# Side-chain swaps in a minibinder for a Dyadobacter HigB toxin

Target sequence: MFCSNNREFAHPLDRWYDQALKANWASFSDVKQTCNSVDSIGNALFVFNIGGNKCRLIARILFKKRTLYIRFIGTHKEYDKVNLSKL

Starting binder: QRREILFLPAFSGNRKAFEAFLETLVKHADPEDEELIAALREGAEGELAEYYSEPQRRLFKKAVERLQ

In silico complex, binder last:
């Protein structure tokens, strides 16, 4: 949990996480106002581009429950290989 | 001010990003969030553990320990 040379991911992910914790997201429109680059990919799944497209994060967002389930974290290239039907 | 609970049944595609996310999660988490702690345990040794490497499972375990 320490000793990581992940500065490329750490600061952008920390910023994203803080935004997600504090946000009052009730719809995709609200998420997009906070995170301009977010895309909806169906089944309540949303793809975030974090750190200038260095990191892709997929979350299932349950707006009424106010819960995010993180389903994937990786690079753009790793995201291209994800089997979305398994999420 | 409202809080969102982040639950982790996640498939990680990048080790460094995965570590950074767990570090961030622990930094911001409410240690009384039992649902989050249960989700982290599932990654460490539960039904979701099969999707993770042993180093990743140890990170989940450490995350649970830091929240307790």
């Amino acid at each position: 949990m320490f000793c990581s040379n992940n500065r490329e991911f750490a600061h952008p992910l920390d910023r994203w996480y803080d935004q997600a914790l504090k946000a009052n997201w009730a719809s995709f429109s609200d998420v997009k106002q906070t995170c301009n680059s977010v895309d909806s990919i169906g089944n309540a799944l949303f793809v975030f581009n974090i750190g200038g497209n260095k990191c892709r994060l997929i979350a299932r967002i349950l707006f009424k429950k106010r819960t995010l389930y993180i389903r994937f974290i990786g690079t753009h290239k790793e995201y291209d290989k994800v089997n979305l039907s398994k999420l | 001010q409202r809080r969102e609970i982040l639950f982790l049944p996640a498939f990680s595609g990048n080790r460094k990003a995965f570590e950074a996310f767990l570090e961030t999660l622990v930094k911001h988490a409410d240690p009384e969030d039992e649902e989050l702690i249960a989700a982290l345990r599932e990654g460490a040794e539960g039904e979701l553990a099969e999707y993770y490497s042993e180093p990743q499972r140890r990170l989940f375990k450490k995350a649970v320990e830091r929240l307790q």

The target was a HigB family toxin from a Dyadobacter type II toxin-antitoxin system. The 68-residue binder initially laid its first helix against a helical face of the target (F9, D14, Y17) and a neighbouring target strand (I70, I73). Every structure here, and every gain, loss or tie, was computed rather than measured. Each step started from the incumbent, the best design up to that point.

## The first helix and the N-terminal segment

Step 1 combined S12R and G13S, which were predicted to be neutral, so the incumbent stayed. In this binder loop, R12 only grazed the target strand, while S13 added a hydrogen bond to the backbone of target I73, with no evident payoff.

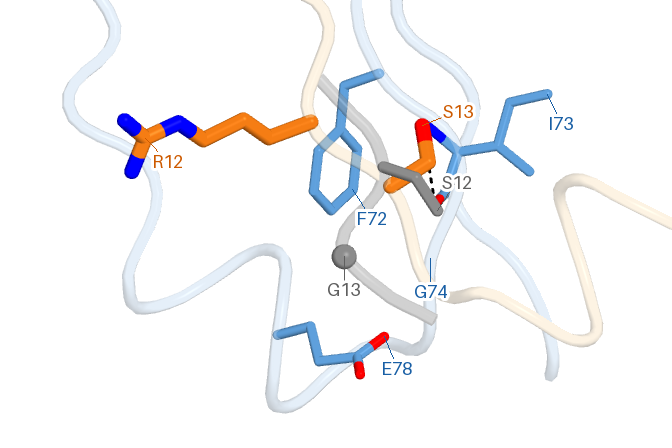
S12R and G13S near target F72, I73 and E78, with old side chains gray, new ones orange and target residues blue. The close-ups each come from a single predicted structure, whose polar contacts are dashed; the description keeps to bonds found in a majority of the models.

Step 2, A17G with A20K, had a negative predicted effect and was dropped. Both helix alanines had rested against target F9, and the variant could not be placed reliably. Glycine may have loosened the helix, or lysine crowded a close fit.

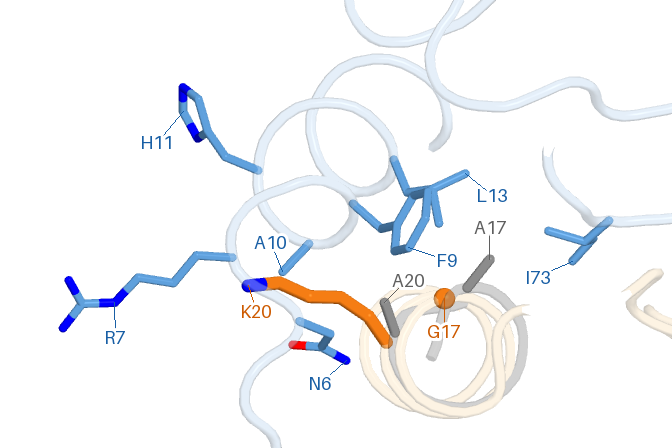
A17G and A20K laid onto the earlier pose, near target N6, F9 and I73.

Step 3 brought R2K and A10L, making the design far more likely to bind, by the model. It became the incumbent. Binder A10 had only brushed the target, whereas leucine reached from its loop to target I70, R71, F72 and I73. Position 2 stayed marginal, though binder Q1 and R3 gained hydrogen bonds. Added hydrophobic burial seemed the likeliest cause, but neither swap was tested alone.

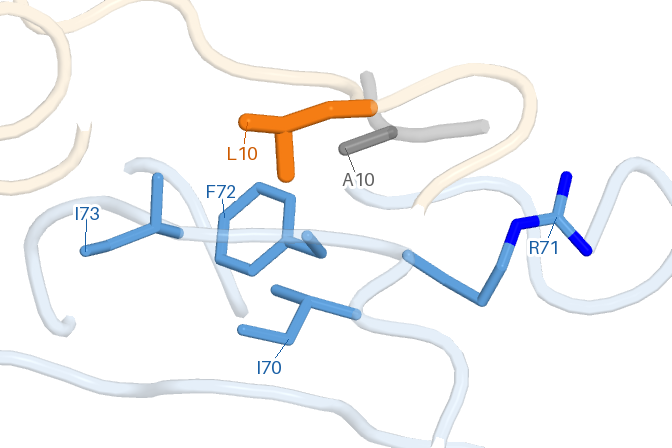
A10L beside target I70, R71, F72 and I73.

Step 4 paired E4Q with F21Y and was predicted to be strongly deleterious. Binder E4 had paired its strand backbone with target R66 and L68, and helix residue F21 had leaned on target Y17 and I70. The discarded variant had no dependable placement, perhaps because tyrosine pushed a hydroxyl into a greasy spot.

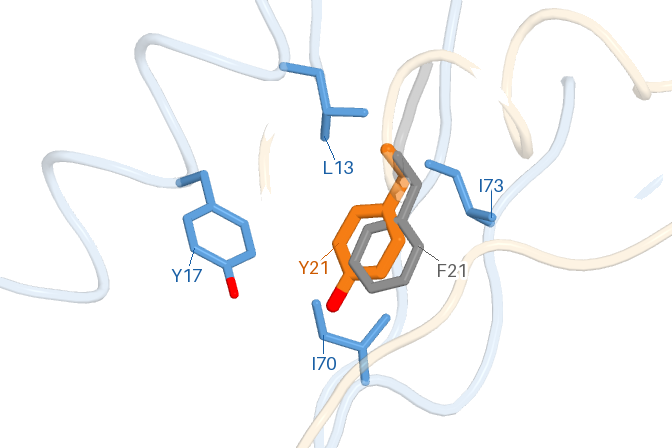
F21Y laid onto the earlier pose, among target L13, Y17, I70 and I73.

In step 5, I5K had a strongly negative predicted effect and was rejected. The strand isoleucine had nestled among target Y17, A20, L21, L68 and I70. No convincing complex formed with lysine, probably because burying a charge in that hydrophobic patch cost too much.

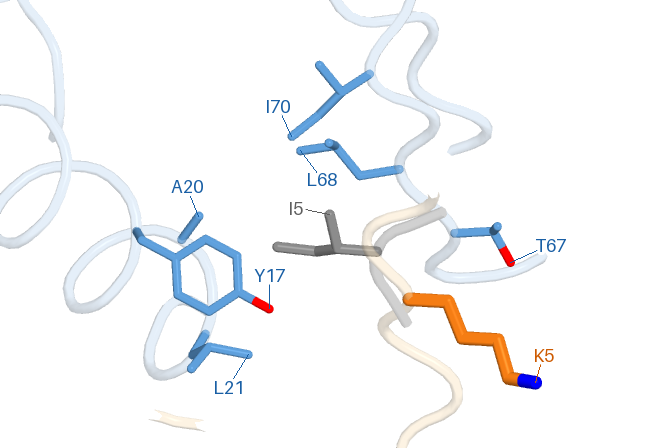
I5K among target Y17, A20, L21, L68 and I70.

Step 6, R3G plus E19V, left the design much less likely to bind, by the model, and was dropped. Binder R3 had hydrogen-bonded to the backbone of target A20 and A23 and lain against target W25, R66 and L68. Glycine kept only glancing contacts. Helix position 19 was peripheral before and after, so the missing arginine was the stronger suspect.

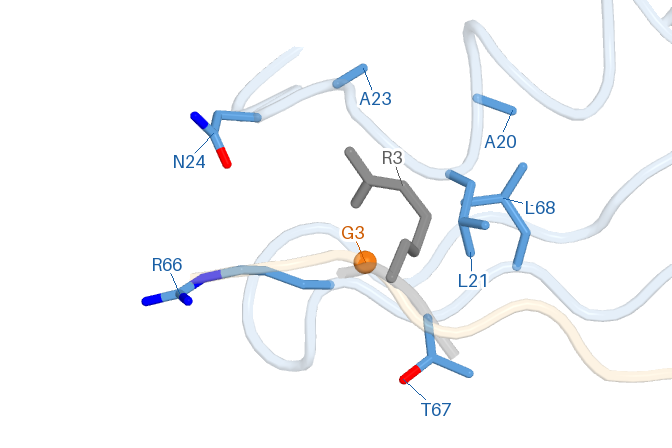
R3G near target A20, A23, R66 and L68.

E4A and L8P, in step 7, were predicted to be highly deleterious and were not kept. Binder position 4 lost its backbone bonds to target R66 and L68, and loop position 8 lost its bond to target R71. Alanine favors helices, and proline restricts the backbone and lacks an amide hydrogen, so either could have disturbed the strand pairing.

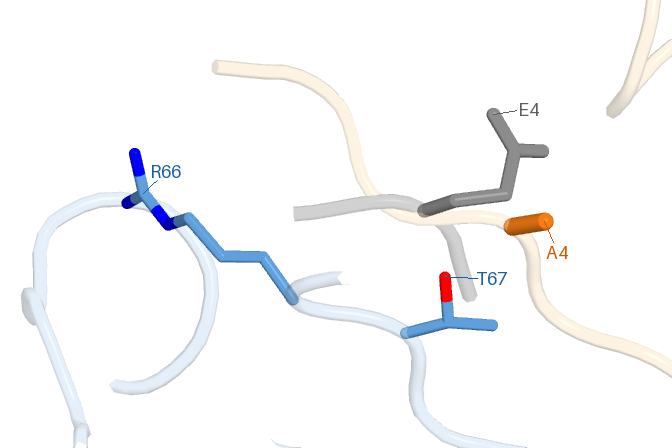
E4A beside target R66 and T67.

For step 8, R3K with F7M, the predicted effect was strongly negative, and the incumbent stood. Lysine touched target A20 and L68 but lacked arginine's hydrogen bonds, while loop position 7 stayed loosely engaged. Backbone bonds to target R71 and I73 also vanished. Positive charge alone may not have replaced arginine's branched hydrogen-bonding tip.

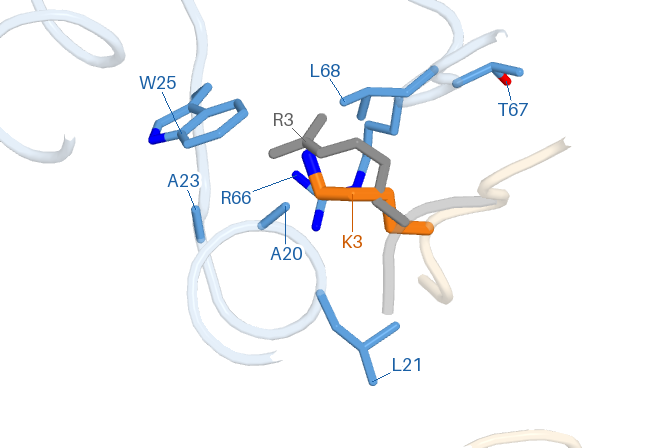
R3K near target A20, A23, W25 and L68.

## Along the target's strand

Step 9 introduced L8Y and P9F, which were predicted to be beneficial and gave the next incumbent. In this loop, binder position 9 kept its backbone bond to target R71, while Y8 made no consistent contact. Elsewhere, binder F11 gained contact with target F72, and binder F21 with target L57. The local contacts did not explain the gain, though the loop may have settled differently.

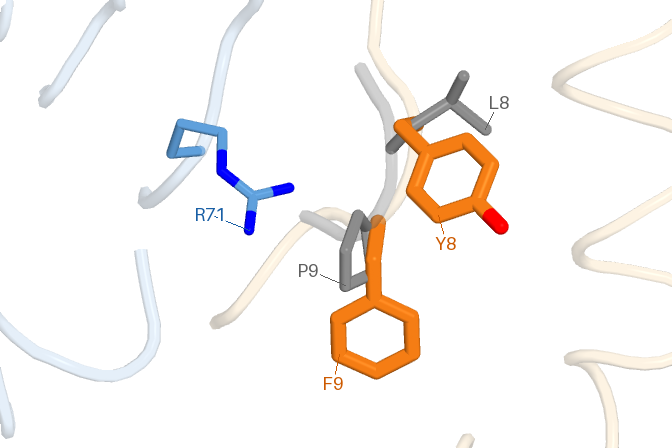
L8Y and P9F beside target R71.

With E4F, step 10 made the design far less likely to bind, by the model, and was discarded. Glutamate had sat against target T67 within the paired strands, and phenylalanine left the binding arrangement uncertain. Although the hydrogen bonds here came from the backbone, the side chain apparently mattered too.

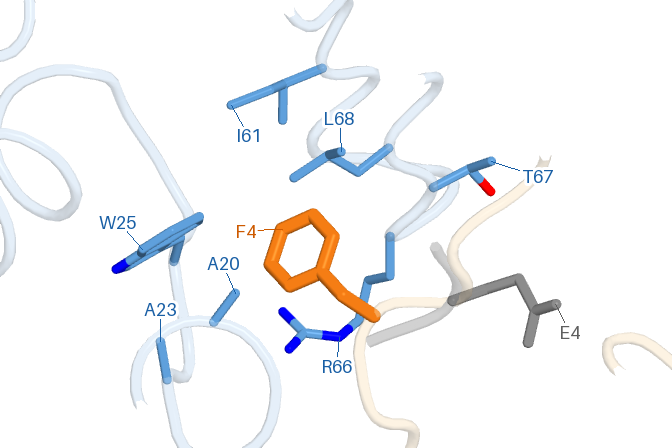
E4F with target W25, R66, T67 and L68.

Step 11, L6Q, was predicted to be neutral and was not carried forward. Glutamine preserved the backbone bonds to target L68 and I70 and the contact with target Y69, and also reached target T67. This strand position seemed exposed enough to accept a polar group.

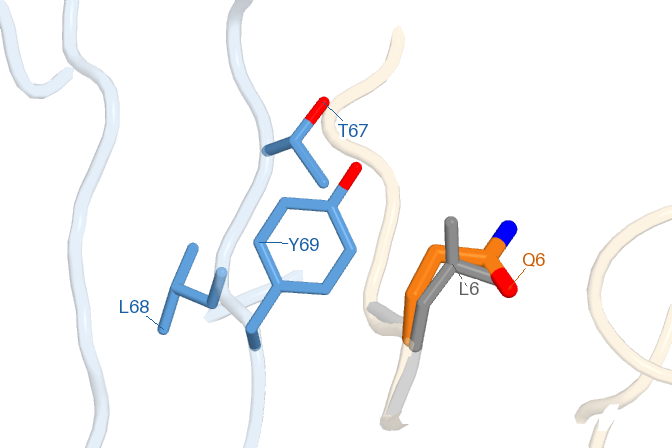
L6Q beside target T67, L68 and Y69.

Step 12 joined F7Y to A63I, with a strongly negative predicted effect, and both were dropped. Binder F7 had rested on target I70, and A63, in the third helix, had skimmed target F2. The variant found no reliable fit. A buried hydroxyl or extra bulk in the helix could have been responsible.

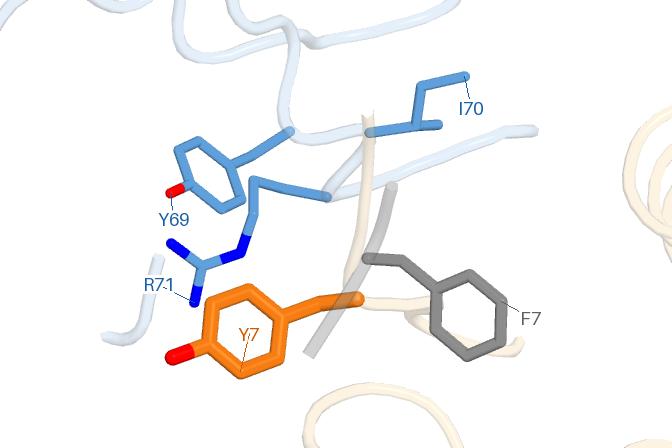
F7Y near target Y69, I70 and R71.

## The binder's helices and connecting loops

E35A, in step 13, made no appreciable predicted difference, so the incumbent remained. This second-helix glutamate had only grazed target Y69, and alanine made no lasting contact, suggesting there was little to lose.

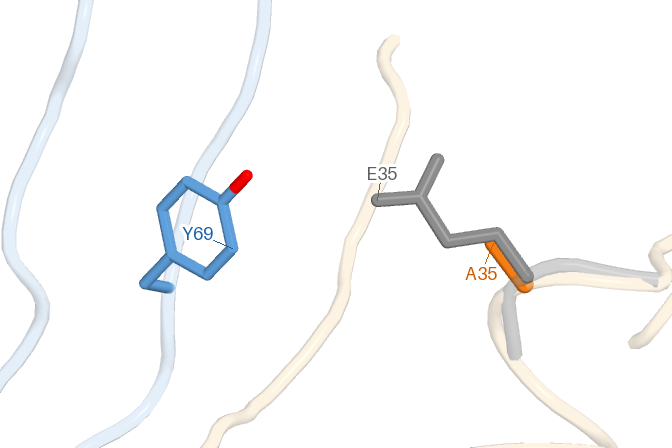
E35A near target Y69.

Step 14, L10E with N14T, was predicted to be severely deleterious and was rejected. Binder L10 had covered target I70, F72 and I73, and binder N14 had hydrogen-bonded to target E78. No trustworthy complex emerged. A carboxylate probably suited that hydrophobic surface poorly, although the shorter reach of threonine may have contributed.

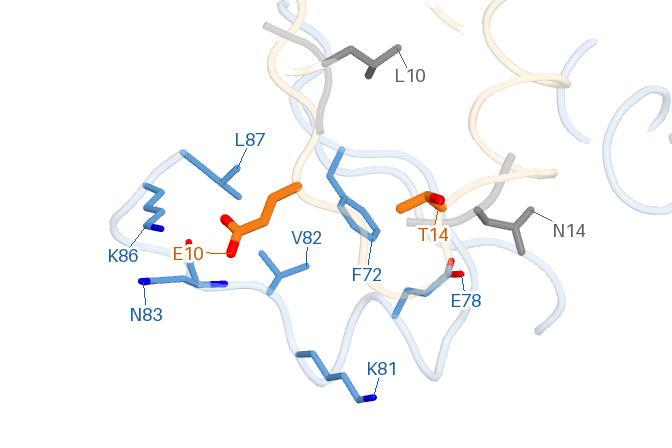
L10E and N14T laid onto the earlier pose, near target F72, E78 and L87.

In step 15, P31A left the design much less likely to bind, by the model, so proline stayed. Neither loop residue touched the target consistently, yet binder N14 lost its bond to target E78, and binder F21 its contact with target L57. The effect was presumably indirect, with proline helping to hold the binder's shape.

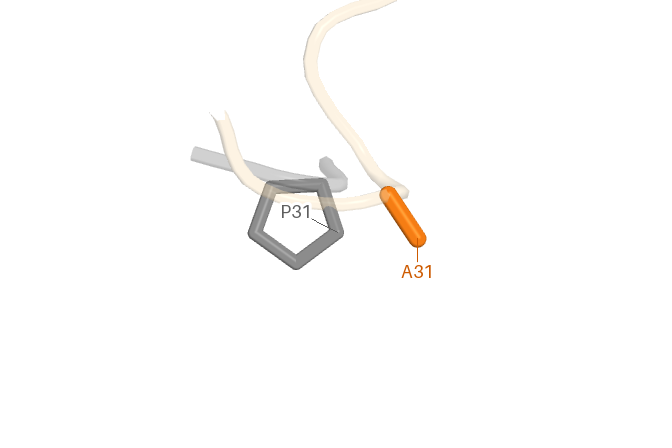
P31A, with no target residue close enough to draw.

Step 16 was F21M, and its predicted effect was positive, making it the incumbent. The binder's phenylalanine had contacted target Y17, L57 and I70, whereas methionine met target L13, I70 and I73. Binder R3 also regained a bond to the backbone of target A20, lost in step 9, though some other contacts disappeared. A flexible hydrophobic chain may have fitted better between the target's helix and strand.

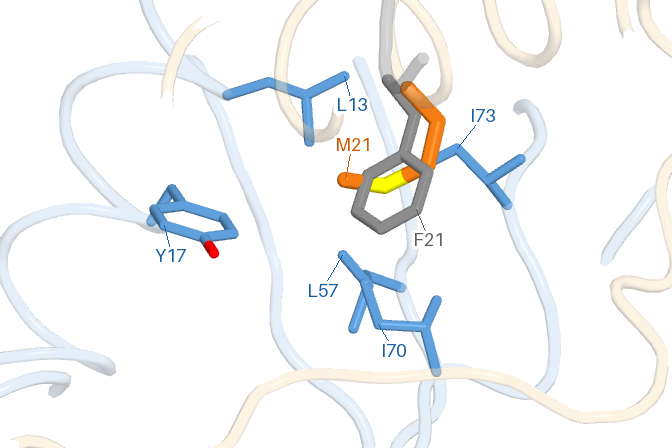
F21M among target L13, Y17, L57, I70 and I73.

Step 17 combined E19M and L22F, which were predicted to be strongly deleterious and were discarded. In the first helix, E19 had lain against target F2 and L22 had brushed it, but neither replacement did so. Binder Y8 also lost the hold it had by then acquired on target R71, suggesting a wider shift.

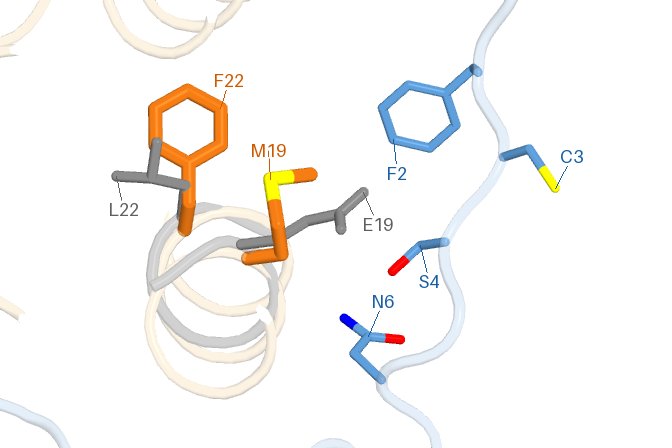
E19M and L22F near target F2, S4 and N6.

## The whole interface

The best design came from step 16 and carried R2K, L8Y, P9F, A10L and F21M. By the model, it was far more likely to bind than the starting design.

Final binder: QKREILFYFLFSGNRKAFEAMLETLVKHADPEDEELIAALREGAEGELAEYYSEPQRRLFKKAVERLQ

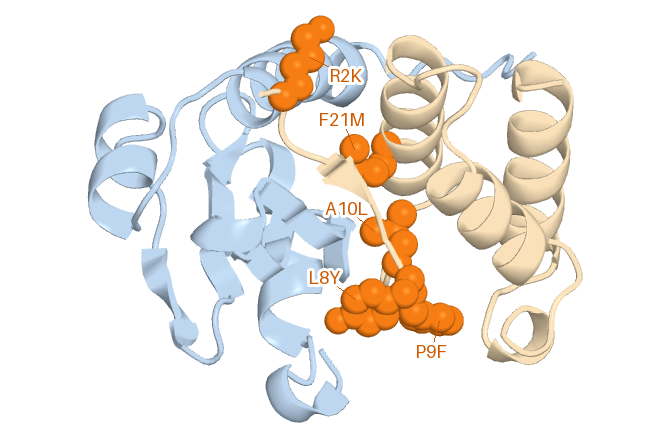
The final complex, with the target pale blue, the binder pale orange and side chains that differ from the start as orange spheres.

The predictions favored a binder that ran its backbone along the target strand from R66 to I73, hydrogen-bonding through binder positions 4, 6, 9 and 11. They favored hydrophobic side chains at binder I5, F7, L10 and M21, all gathered around target I70. Among the binder's polar residues, they supported keeping R3 for its bonds to the target backbone, E4 in the strand and probably N14 beside target E78. Binder K27 and H28 bonded to target D14 but were never varied.

Single swaps argued against lysine at binder position 5, phenylalanine at 4 and alanine in place of P31, while positions 6 and 35 tolerated the changes tried. Paired swaps suggested, less firmly, keeping alanines at binder positions 17 and 20 against target F9, and avoiding a negative charge at 10, proline at 8 and tyrosine at 7 or 21.